# A minibinder on the helical face of a bacterial HEAT repeat protein

The surface this binder covers lies mostly on the C-terminal helices of a bacterial HEAT repeat domain-containing protein. It is a stretch of leucines, isoleucines and aromatic rings, with lysines and glutamates around its rim. The binder has 66 residues and meets it with two helices and the loop between them.

Target sequence: MHFWVVQNKTVPNEILEELTNSDEWRVRHMIASKNKITETIQKKLAIDREVLVRSSIARNKKVKLSVLLLLINDEDEEIRNMAKERIFKGEYNE

Starting binder: SMIARLNPEDRRSAEALRSLMVDFLSEGRIDPAEARAMVERFGARLGLSHVADEVLREVAEERRAQ

Predicted starting complex, target first:
Amino acid sequence: MHFWVVQNKTVPNEILEELTNSDEWRVRHMIASKNKITETIQKKLAIDREVLVRSSIARNKKVKLSVLLLLINDEDEEIRNMAKERIFKGEYNE
Amino acid sequence: SMIARLNPEDRRSAEALRSLMVDFLSEGRIDPAEARAMVERFGARLGLSHVADEVLREVAEERRAQ
Repeated sequence: MHFWVVQNKTVPNEILEELTNSDEWRVRHMIASKNKITETIQKKLAIDREVLVRSSIARNKKVKLSVLLLLINDEDEEIRNMAKERIFKGEYNE
Repeated sequence: SMIARLNPEDRRSAEALRSLMVDFLSEGRIDPAEARAMVERFGARLGLSHVADEVLREVAEERRAQ
């Protein structure tokens, strides 16, 4: 149920927020890759315990500048470098 | 300092901007005029325009210590 619900592009934001608390990293990872997630959800998943979830936020096409700024100090070097490069190139949203 | 009086989220953003500018300057990707322009532009987007000068001052101080 959770996985199928996350793939539905019309999922209400309240449901997405609840699913960011899922113990299943694959659910949180799916949310991190969605284009229509709020800055609040992006920020929460940018500090997620699972590196694959944070990496998905770093690659998200709609990622906000404020969220990339969280990621420039990430413990993972690839995530830090991706965030810095996207900021330098202006590849982020408002 | 004005940065110290920001809420925790804004303070983290200001500190991240400082760290980022130090890195770009140290790597030779930008010059000081470009760093000022970036801090002013990013500050405006993040609601941090009022601390832009303090961030740039800290960037200069951190670079001197390197």

At the outset, binder helix 1 lays A16, L17 and L20 across target L69, I72 and I87, while its E9 and D23 pair with target K43 and K84. Binder F24 and the loop residue R29 meet target F88, and R29 also pairs with E85. From helix 2, F42, R45 and L46 cover the area around target L65, and R41 hydrogen-bonds to target Y92.

Every structure and binding outcome here is computed, and none has been measured. Each trial makes one or two swaps in the parent sequence, meaning the best design up to that point.

## The two helices and their connecting loop

Trial 1 makes R12Y in helix 1, and predicted binding improves greatly. The arginine only grazes target L70. The tyrosine lies against L69 and L70 and hydrogen-bonds to their backbone and to N73. A ring that can cover leucines while carrying a hydroxyl seems well suited to this partly greasy, partly polar spot. Y12 is carried forward.

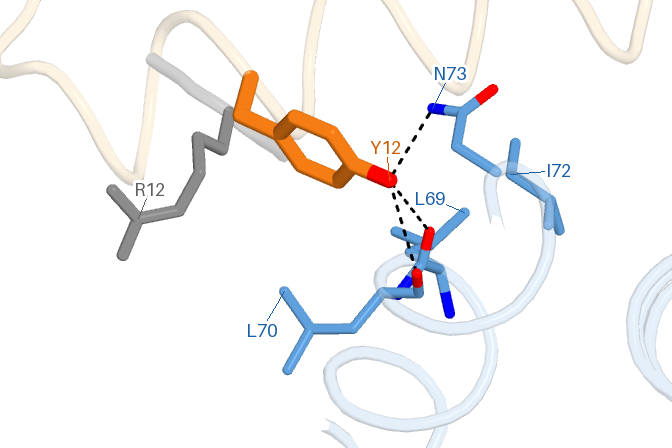
R12Y beside target L69, L70, I72 and N73, with the old side chain in gray, the new one in orange and target residues in blue. The close-ups each come from a single predicted structure, whose polar contacts are dashed; the discussion ignores those that don't recur across predictions.

With A44S in trial 2, the binder is predicted to grip better. Neither alanine nor serine at this helix 2 position keeps up any contact with the target, so the contacts do not explain the gain. S44 joins the parent sequence.

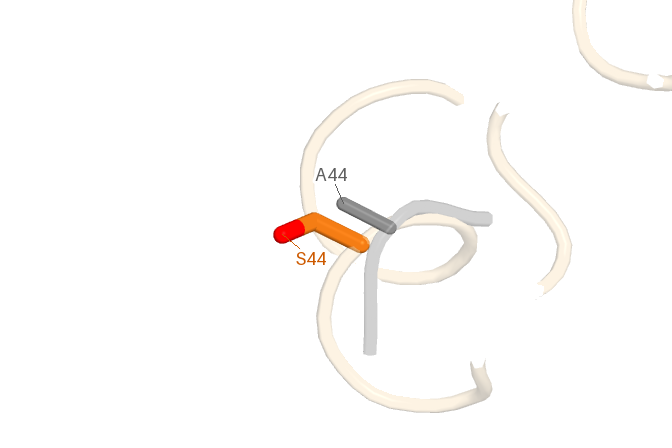
A44S, with no target residue near enough to be drawn.

In trial 3, I30V is predicted to bind far worse than the parent sequence. The loop isoleucine only brushes target F88, yet with valine the complex cannot be modelled reliably. That is a large effect for one methylene group, and it may mean that I30 helps shape the loop. Isoleucine stays.

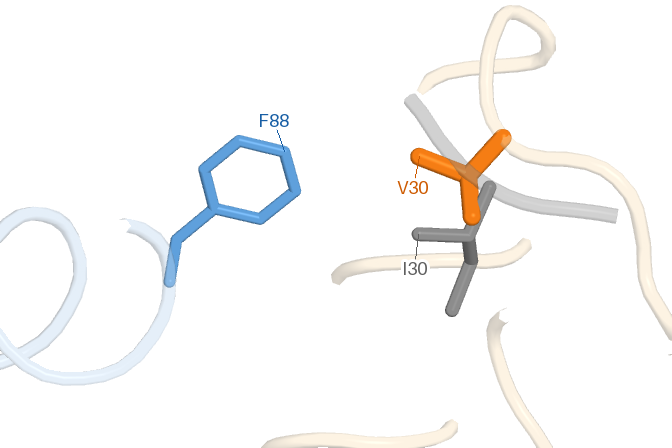
I30V near target F88, with the variant overlaid on the earlier design's pose.

Trial 4 brings S13N to helix 1, and predicted binding improves. Serine hardly reaches target L69, whereas the longer asparagine rests against it, plausibly filling a gap next to Y12. The hydrogen bond from binder R41 to target Y92, seen at the start but absent from the parent sequence, also returns. N13 is kept.

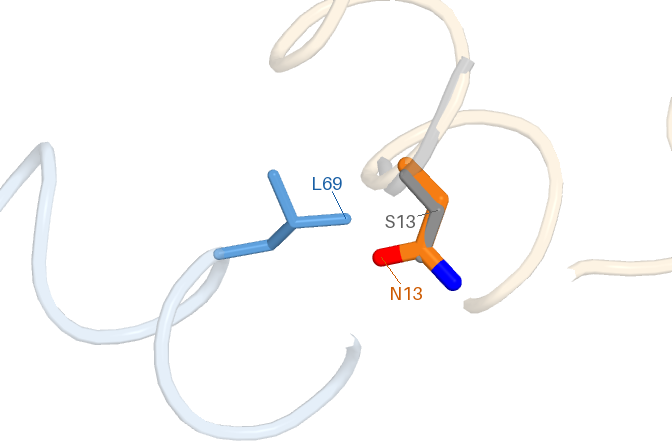
S13N beside target L69.

## Around target L69 and F88

With Y12Q in trial 5, the modelled grip is far weaker. Glutamine just skims target L70, giving up the tyrosine's leucine packing and its hydrogen bonds to the backbone and N73. A salt bridge that the parent sequence makes between binder E27 and target K84 also goes. Glutamine can hydrogen-bond, as arginine can, so the ring's shape and placement of the hydroxyl probably matter. Y12 remains.

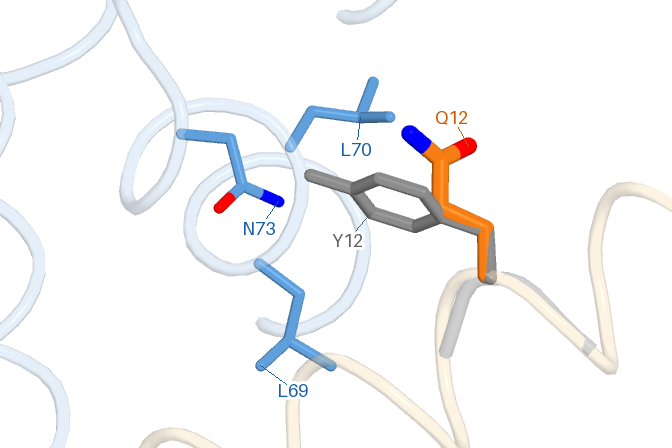
Y12Q with target L69, L70 and N73.

In trial 6, the loop swap R29K is expected to bind worse than the parent sequence. Lysine preserves both the salt bridge to target E85 and the contact with F88, although the E27 bridge to target K84 is lost. Arginine's flat guanidinium group may fit between a carboxylate and a ring better than an amine does. R29 is retained.

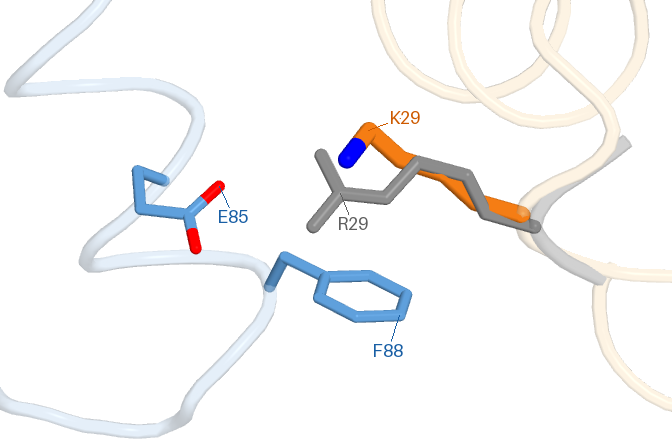
R29K with target E85 and F88.

Trial 7 tests N13I, and predicted binding worsens. Isoleucine touches target L70 as well as L69, and binder E9 and L17 add packing against K43 and L69. However, the neighbouring Y12 loses its hold on L69 and its hydrogen bond to N73. The branched side chain appears to gain its contacts at the tyrosine's expense, and N13 stays.

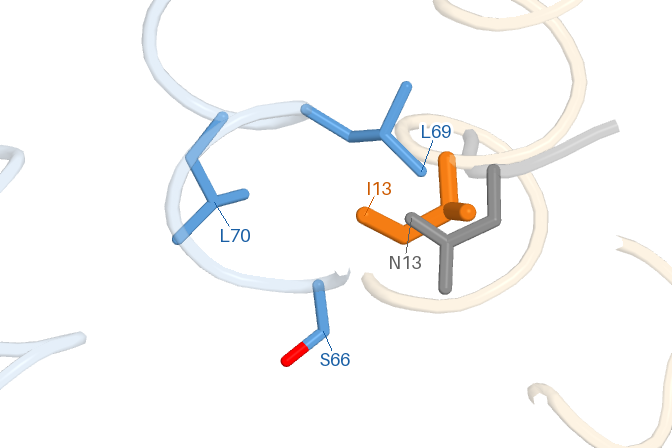
N13I with target S66, L69 and L70.

With F24P and R29N together in trial 8, the binder is predicted to grip far worse. No dependable arrangement of the complex emerges. Both original residues lie against target F88, and R29 also supplies the charge that pairs with E85. Proline could distort helix 1 as well, but this trial cannot divide the blame. Neither swap is kept.

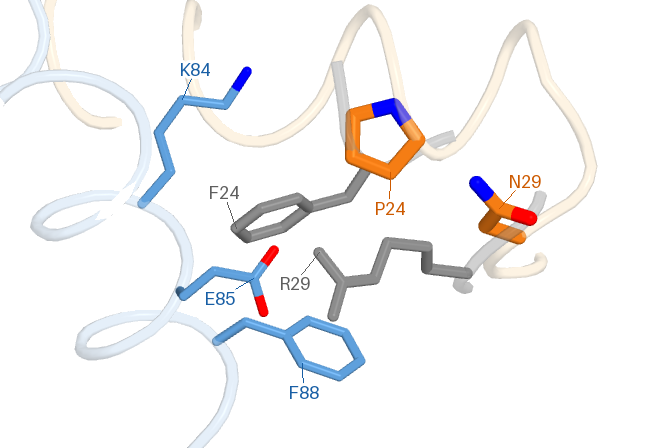
F24P and R29N near target K84, E85 and F88, with the variant overlaid on the earlier design's pose.

In trial 9, F24Q alone is predicted to bind far worse than the parent sequence. Again the binder's position is uncertain, so there are no new contacts to read. Glutamine is comfortable in a helix, which suggests that losing the phenylalanine ring against target F88 is damaging even without a proline. F24 stays.

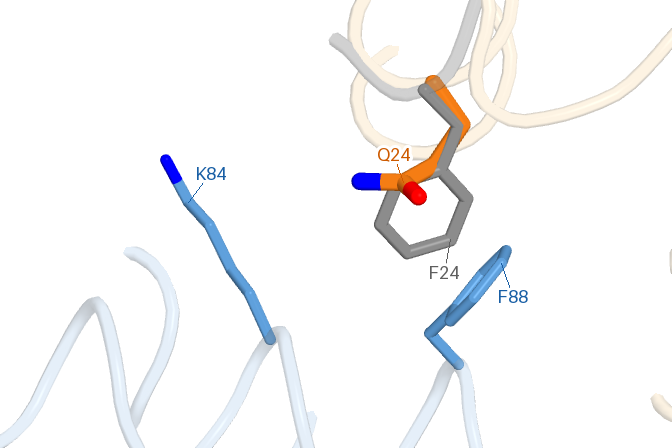
F24Q near target K84 and F88.

## The L65 patch and the binder's loop

Trial 10 puts L46Y in helix 2, and predicted binding falls sharply. Leucine spans target L65, S66 and L69, while tyrosine keeps only L65. The larger, rigid ring apparently cannot settle into the same space, so the parent sequence keeps leucine.

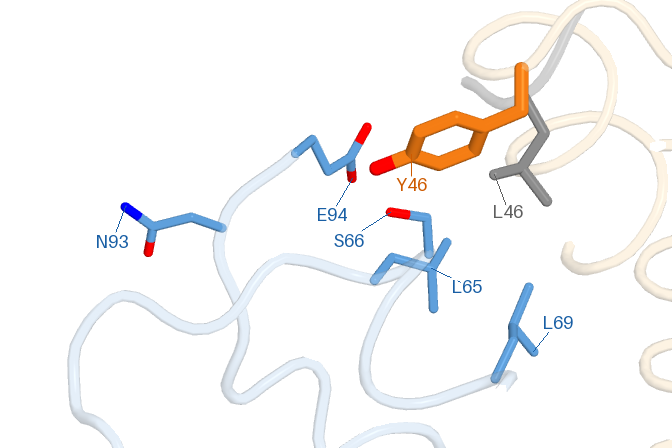
L46Y with target L65, S66, L69, N93 and E94.

With R45L and L46M in trial 11, the modelled grip is about the same. Binder R45 makes only glancing contact with target L65, Y92 and E94, and its leucine replacement leans on E94. Methionine at 46 holds L69 but lets go of L65 and S66. A flexible hydrophobic chain may be tolerable there, though the two swaps could be offsetting each other. The pair is not adopted.

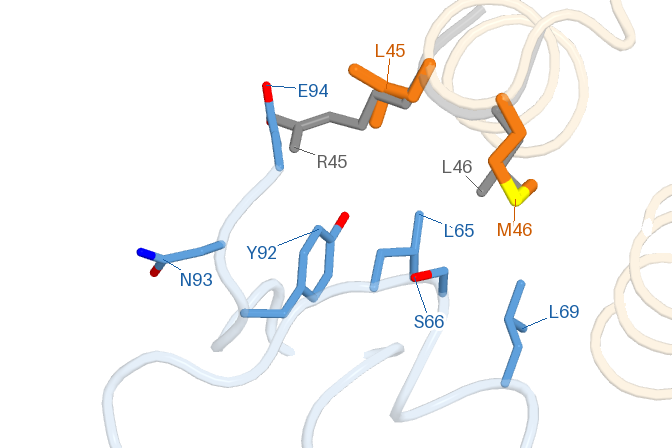
R45L and L46M with target L65, S66, L69, Y92, N93 and E94.

In trial 12, R29H is expected to bind far worse than the parent sequence. The variant has no reliably predicted placement on the target. Histidine is shorter than arginine and mostly neutral, so it probably cannot sustain the salt bridge to target E85. Arginine stays.

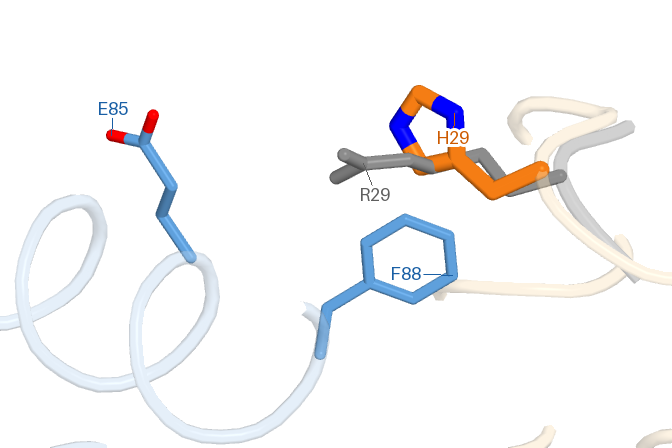
R29H near target E85 and F88.

Trial 13 makes L46K, and predicted binding worsens greatly. Lysine still reaches target L65 and S66 but loses L69, and binder Y12 drops its hydrogen bond to the L70 backbone. A charge is likely unwelcome among these leucines. Lysine and tyrosine both give up L69, whereas methionine keeps it, which points to that contact as the important one. L46 remains.

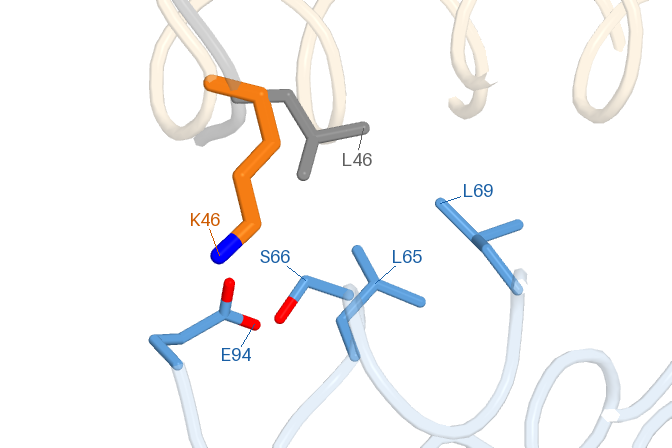
L46K with target L65, S66, L69 and E94.

## From target F88 across to N73

With N7S and F42L in trial 14, the binder is predicted to grip better. Position 7, in a loop, has no lasting target contact either way. At 42 in helix 2, leucine keeps target L65 and gives up I87. Meanwhile binder I30 settles against F88 and R45 against Y92, although binder E9 comes close to the like-charged target E39. The smaller side chain may let the binder seat differently, but neither swap is tested alone. Both are carried forward.

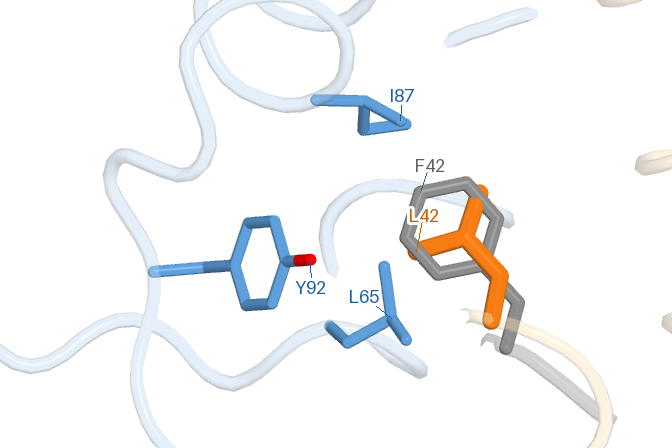
F42L with target L65, I87 and Y92.

In trial 15, R29Y is predicted to bind far worse than the parent sequence. The modelling finds no convincing position for this variant. Tyrosine could in principle stack with target F88, but it offers E85 no positive charge, a lack it shares with asparagine and largely with histidine. R29 is retained.

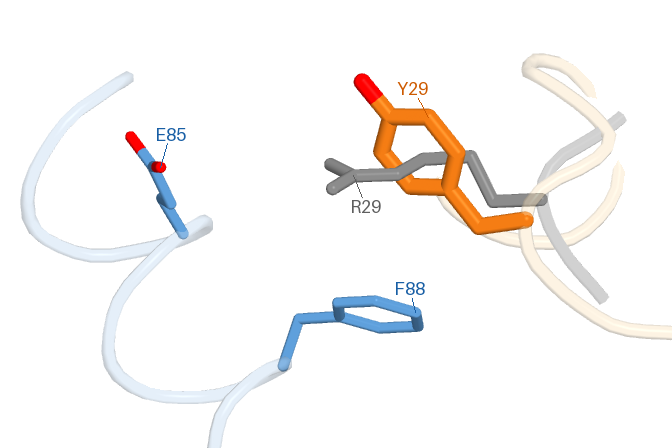
R29Y near target E85 and F88.

Trial 16 combines Y12W with M38K, and predicted binding is far worse. Tryptophan lies against target L70 and N73, with a backbone hydrogen bond to N73, but loses the L69 packing and the bonds to the L69 and L70 backbone. In helix 2, M38 only brushes target I87 and F88, whereas lysine rests on F88 and hydrogen-bonds to its backbone.

Binder A16 gains contact with target I72 and R45 a hydrogen bond to Y92. Binder E9 leaves target E39, but its salt bridge to K43 breaks, as does that of E27 to K84. Losing the tyrosine is a plausible cause, given Y12Q, though M38K may contribute. Neither swap is kept.

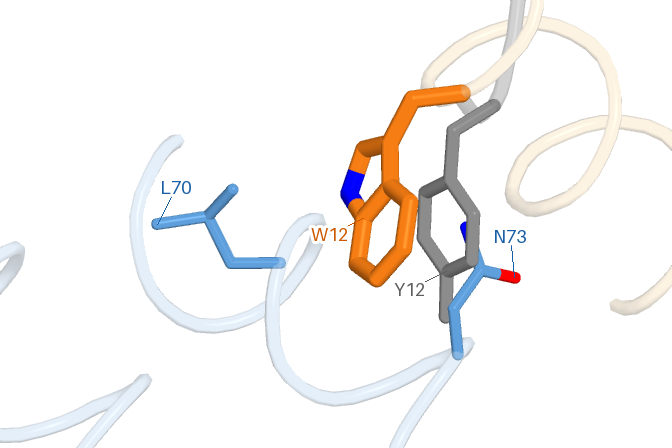
Y12W with target L70 and N73, with the old binder overlaid on the new pose.

## The interface as a whole

The best design comes from trial 14 and carries N7S, R12Y, S13N, F42L and A44S. It is predicted to bind far better than the starting binder, and its interface is modelled with confidence.

Final binder: SMIARLSPEDRYNAEALRSLMVDFLSEGRIDPAEARAMVERLGSRLGLSHVADEVLREVAEERRAQ

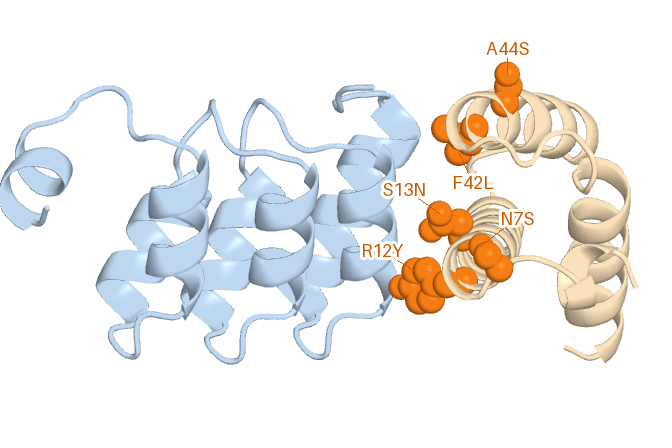
The whole final complex, with the target in pale blue, the binder in pale orange and side chains that differ from the start as orange spheres.

At target L69, L70 and N73, the predictions favor tyrosine at binder position 12, supplying both packing and hydrogen bonds. Beside it, asparagine at 13 does better than serine or the branched isoleucine. Position 46 suits an aliphatic side chain that reaches L69, such as leucine, and does poorly with tyrosine or lysine. Leucine at 42 covers target L65, though its benefit is seen only together with S7.

Around target F88 and E85, the predictions favor phenylalanine at 24, arginine at 29 and isoleucine at 30. Even conservative swaps in that loop carry a cost, and removing the charge at 29 or the ring at 24 is best avoided. Binder A16 and L20 complete the hydrophobic centre, while E9, D23 and E27 answer the target's lysines and R41 bonds to Y92, though none of these is varied here. Above all, the predictions favor preserving the contacts at L69 and F88 over adding new ones that disturb them.